Scientist: The target is a PadR-like family transcriptional regulator from Pseudomonadota: MKERSRTKYTVLGMLALEDLTGYEIIKMIQSSTNYFWSESEGQIYPTLAQCVADGFATCKEEKSEKINRTKKVYSITSLGKKELIYWLKKEPQSALVRNELLLKLFFGGNIDKRDNIHHVVHRQKEIEAEMESYKKLREEIVSEHKNSPHLKYWLITLDCGIKSSKAELAWCQETLKILESE

The starting design is a 66-residue minibinder: SAAFEELRRLMFRRFLDFLRRLDAADSGDSGAARERRRRLRRRFNREYDEFEREFRREYGPWPFDR

Backbone model:
């Protein structure tokens, strides 16, 4: 329902991989789940505090490399792992769709067709770059991480991106034919 | 952009390399095992920070600054 209630599970998911600081959790999210799940950085530290308060995580101070500072390193608890697993088993909430390109095209009869064509061409170029990136990443995952227990699930999420991009590319191409024939 | 998509790919690859190294490291509770994992975390942090700095020099604002 609320985005902050799911932030708990992103945080617990990262802590199930390794003990981490809040800074490291942010970096790992940016490097992985952010592909398909946007997180507010401002919610990470409050969420960690709540996880500790609820018994889902513990924290321990660790000396930083920086001058006389300490950092909090968080660890998931048995209770936190049970909470994560419970949530992972629940049916996912349906995604909210907010597509600005479609919104602009819906009202696109109010502007010159060249502007609408420009928007679709721009999106097509983005998709081509995304597809190239996803395909290279997929090859690297398969060739370098054969025995990872996470590999199958990472490939599933990536394959969704690849297939979605192919469908949207086909839509872009068909739409350009329509717009250019006017 | 192509630069942004390449950034995302390289970041995800480094995340996977970090997890692979953690999986290869001893997962026990010994002081040595914990220190090896701590060194891997520090390495991931340094590589991320260096990558961010290089990106800012070549392409401008870091996409995650929001």

Where does it sit?

Colleague: Its first helix lies along a largely hydrophobic surface that includes target L17, M28, Y35, L137, I141 and W154, bordered by E140 and E144. Its second helix faces the target's charged E18, E24, K27 and E62. All structures and outcomes here come from computation, with no experimental confirmation.

Scientist: What does R8V do in the binder's first helix?

Colleague: It is predicted to impair binding severely. R8 packs against target Y35 and hydrogen-bonds to its backbone, while the valine candidate cannot be placed with confidence. A short, nonpolar side chain probably cannot replace that reach and bond.

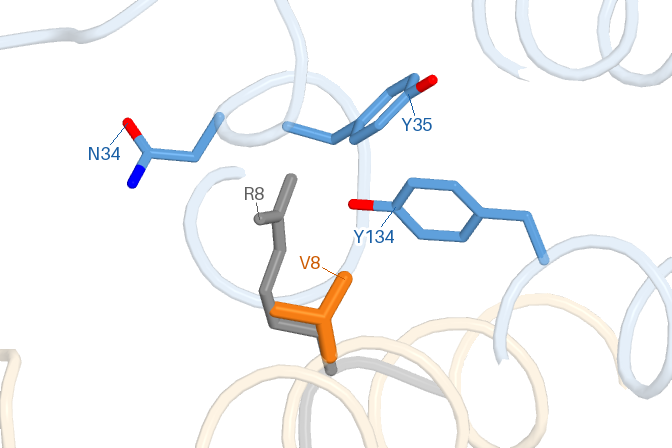
R8V near target N34, Y35 and Y134, with the old side chain gray, the new one orange and target residues blue. In every panel, a dashed line is a polar contact in that particular model; only those that persist from model to model count as bonds in the text.

Scientist: And A2L, near the N-terminus?

Colleague: Predicted binding is essentially unchanged. Both residues only graze target A129, so the extra bulk seems to find little use. Binder D49 also loses its salt bridge to target K27, at no evident cost.

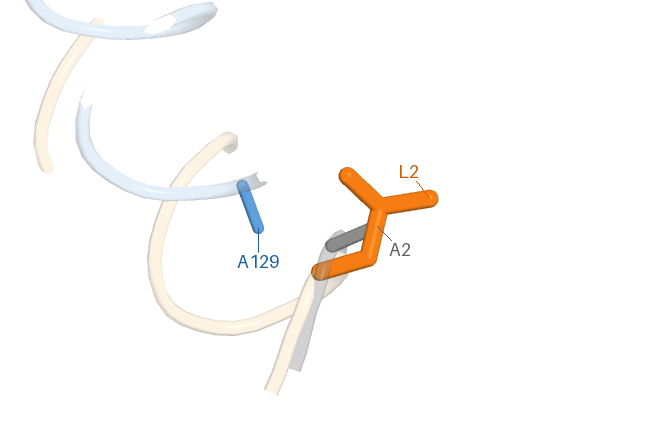
A2L beside target A129.

Scientist: What about R20K together with Y48F?

Colleague: The pair is computed to be unfavorable. Binder position 20 trades packing on target H145 for packing and a salt bridge with E144. In the second helix, F48 still rests on target K27 but lacks the hydroxyl that bonds to Q30. Either substitution could be responsible.

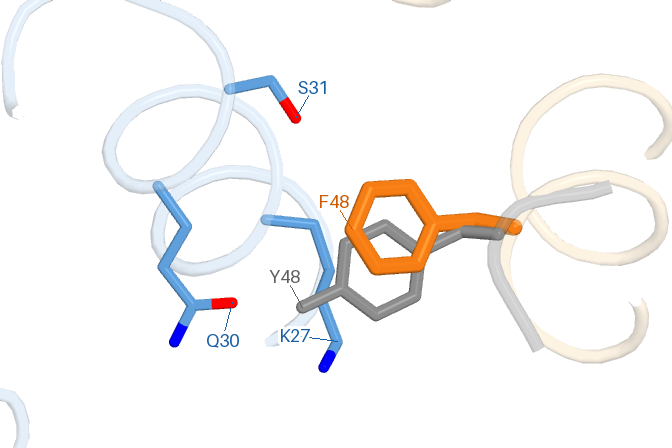
Y48F with target K27, Q30 and S31.

Scientist: How does R13L fare in the first helix?

Colleague: It is predicted to improve binding, and this candidate becomes the template, the design that further substitutions build on. Arginine forms salt bridges with target E140 and E144; leucine gives these up and packs against L137 as well as E140. Binder D17 also ceases to sit near the like-charged E144, and D49 loses a hydrogen bond to target Y23. Hydrophobic packing and reduced repulsion may outweigh salt bridges, which often contribute little when exposed to water.

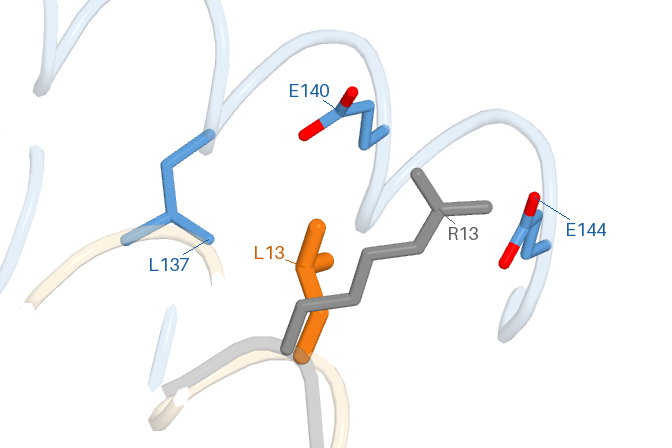
R13L with target L137, E140 and E144.

Scientist: Suppose that template takes E5I and L13H.

Colleague: Together they are predicted to impair binding. I5 still touches target A129 and E130 and removes a like-charge pairing, but the backbone hydrogen bond to S133 disappears. H13 bonds to target E144 in place of leucine's packing on L137 and E140. Either loss might explain it.

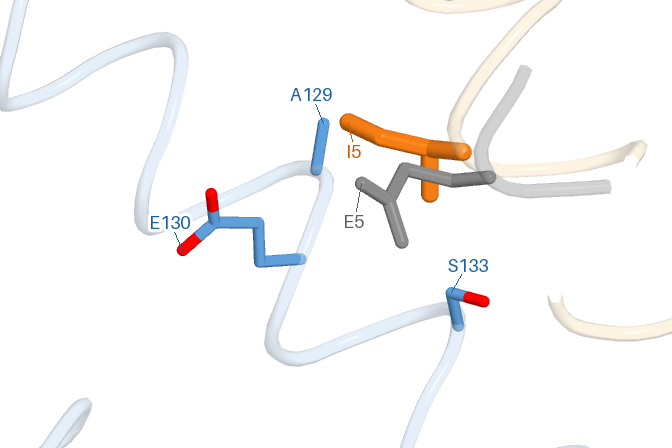
E5I with target A129, E130 and S133.

Scientist: What happens with L19Q, further along that helix?

Colleague: It is computed to be about neutral. Glutamine lies against target L17 and W154 just as leucine does, suggesting that this spot accepts a polar tip on a side chain of similar size. The template keeps leucine.

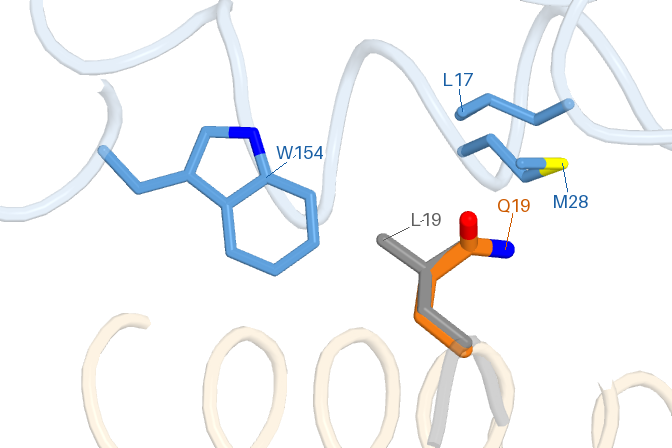
L19Q with target L17, M28 and W154.

Scientist: And L13M combined with Y48L?

Colleague: That candidate is computed to be strongly unfavorable. The template has L13 on target L137 and E140, and Y48 on K27 and Q30. With both replaced, no reliable binding arrangement emerges, so there are no new contacts to compare, and neither substitution can be singled out.

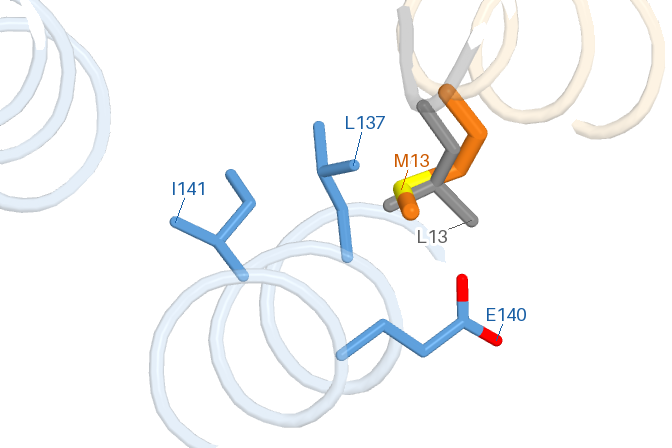
L13M with target L137, E140 and I141.

Scientist: What does R20K do by itself?

Colleague: It makes no real difference to predicted binding, so arginine stays. Lysine preserves the packing on target H145 and adds a hydrogen bond to the E144 backbone. This hints that Y48F was the costly half of the earlier pair, although the template has since changed.

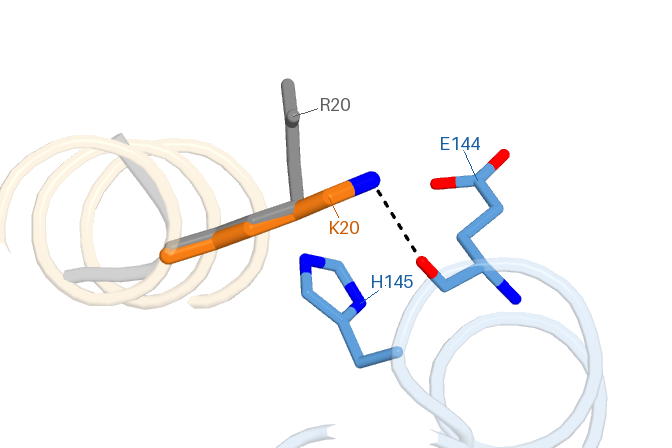
R20K with target E144 and H145.

Scientist: How about E5A with Y48F?

Colleague: The prediction is that they impair binding. A5 keeps target A129 and the backbone bond to S133, but loses both packing and repulsion at E130. F48 again lacks the bond to Q30. Binder N45 and D49 gain contact with target Y23, while R37 loses packing on E18. Y48F appears in both unfavorable pairs, but is never isolated.

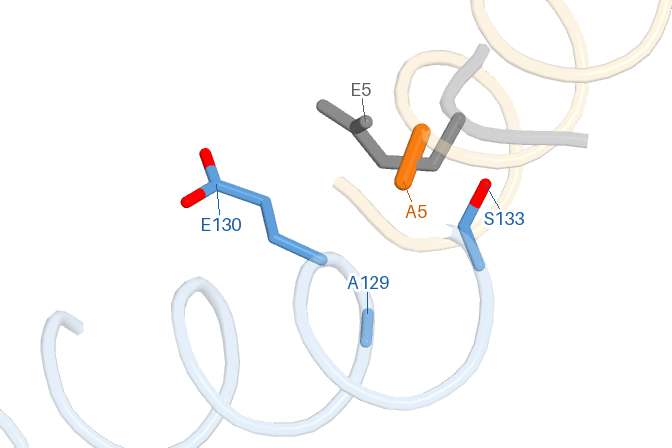
E5A with target A129, E130 and S133.

Scientist: What comes of M11L in the first helix?

Colleague: It is computed to be unfavorable. Methionine spans target Q30 and S31, whereas leucine touches only S31. The longer, unbranched chain probably follows this polar surface better.

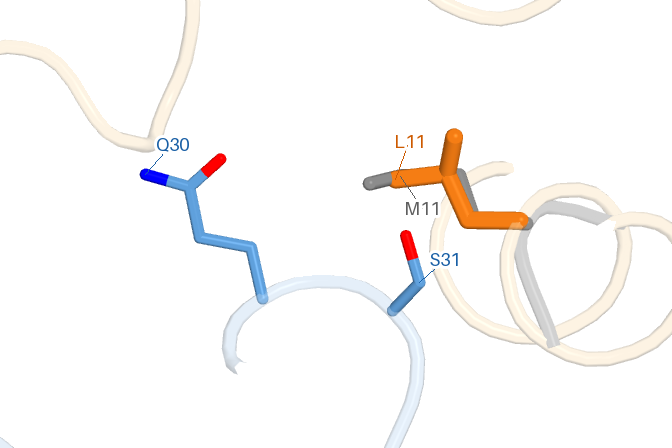
M11L with target Q30 and S31.

Scientist: And L19M alongside Y48Q?

Colleague: Predicted binding holds about steady, and the template stands. M19 retains target L17 and W154. Q48 rests on target K27 without bonding to Q30, so that bond looks dispensable here. Among other shifts, binder N45 and D49 gain contact with target Y23 and D49 loses its K27 salt bridge, so gains and losses may cancel.

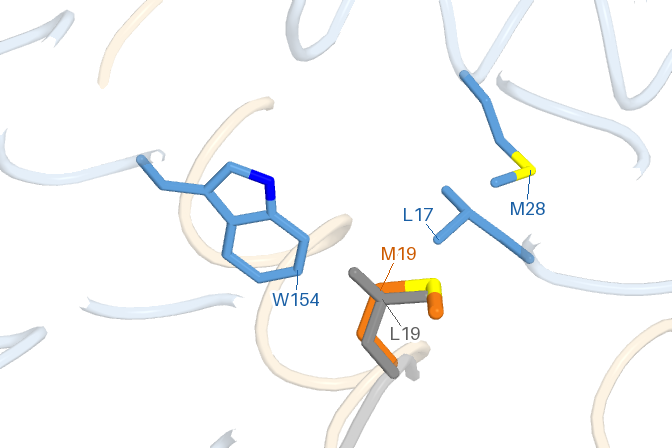
L19M with target L17, M28 and W154.

Scientist: What does R41G do in the second helix?

Colleague: It is predicted to impair binding drastically. In the template, R41 packs on target L20 and E24 and forms a salt bridge with E24; with glycine, the binder's position becomes uncertain. Glycine removes a positive charge from an acidic patch and may also destabilize the helix.

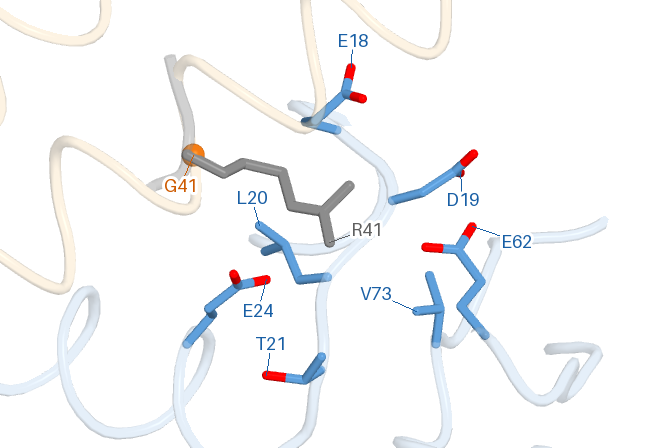
R41G, laid onto the template's pose, near target E18, D19, L20, T21, E24, E62 and V73.

Scientist: What about R41H with D49E?

Colleague: This is computed to be highly unfavorable, again without a trustworthy docked structure. Histidine is shorter than arginine and mostly uncharged, so it would be a poor partner for target E24. That fits the glycine result, but D49E alters the residue that pairs with target K27 and could contribute.

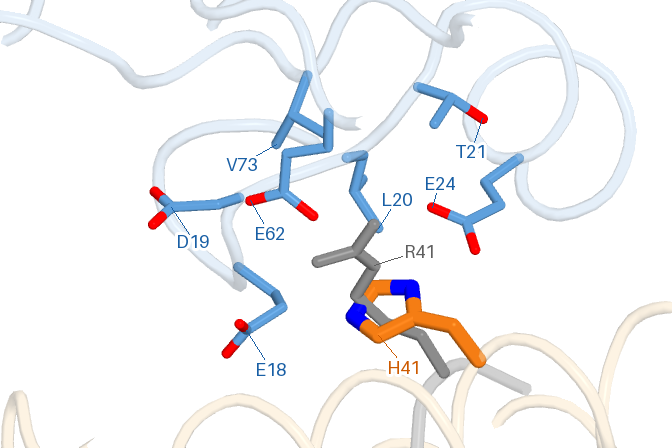
R41H near target E18, D19, L20, T21, E24, E62 and V73.

Scientist: How do F15Y and F64L fare together?

Colleague: They are predicted to impair binding sharply. F15 nestles among target L17, M28 and S32, and F64, in the binder's tail, leans on Q30. The candidate has no dependable placement. A hydroxyl may fit badly in that greasy pocket, though the loss of the tail's ring could matter too.

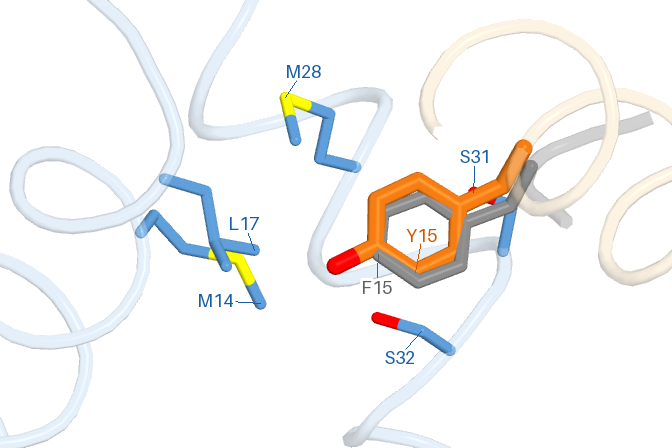
F15Y with target M14, L17, M28, S31 and S32.

Scientist: And L10K with L16A, both in the first helix?

Colleague: They are predicted to improve binding greatly, and both enter the template. Position 10 has no consistent target contact as either residue. Position 16 shifts from target I141 and W154 to H145 and W154, while binder R9 gains packing on E140 and R8 gains a backbone hydrogen bond with Y35. Alanine may let the helix settle closer, and lysine may suit an exposed position, but their contributions cannot be separated.

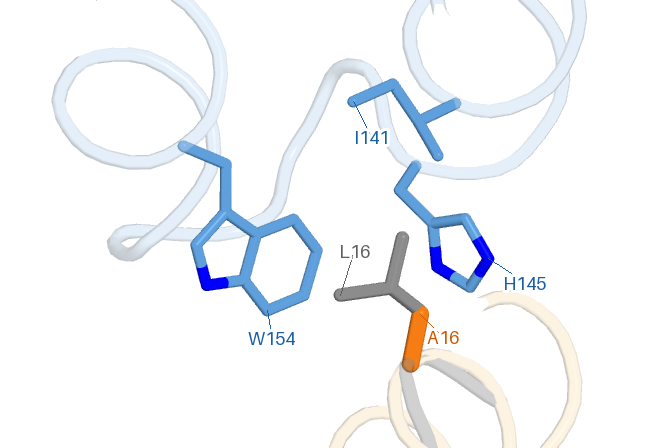
L16A with target I141, H145 and W154.

Scientist: Which design comes out best overall?

Colleague: The one carrying L10K, R13L and L16A, which is predicted to bind far better than the start and has a confidently modelled interface: SAAFEELRRKMFLRFADFLRRLDAADSGDSGAARERRRRLRRRFNREYDEFEREFRREYGPWPFDR

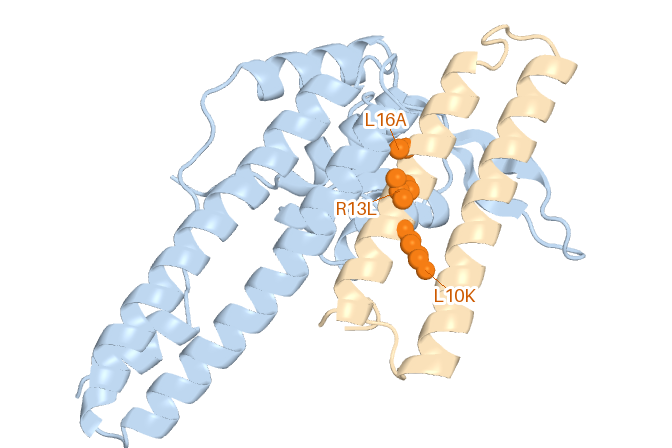
The final complex, with the target pale blue, the binder pale orange and side chains that differ from the start as orange spheres.

Scientist: So what does this target want from a binder?

Colleague: The predictions favor a hydrophobic face on the first helix, with arginines anchoring it on either side. Binder F12 and F15 cover the surface around target S32 and W154, although F12 is untested and F15 is varied only in a pair. The clearest single-substitution evidence supports arginine at 8 against target Y35, arginine at 41 against E24, methionine at 11 across Q30 and S31, and leucine over arginine at 13 against L137. Alanine at 16 is favored in combination with lysine at 10.

There is more freedom elsewhere: position 2 accepts leucine, 19 glutamine and 20 lysine, and methionine at 19 is tolerated together with glutamine at 48. The predictions argue against shortening R8, R41 or M11 and, less directly, against tyrosine at 15 or phenylalanine or leucine at 48. They also caution against assuming that an extra salt bridge to target E140 or E144 beats good packing.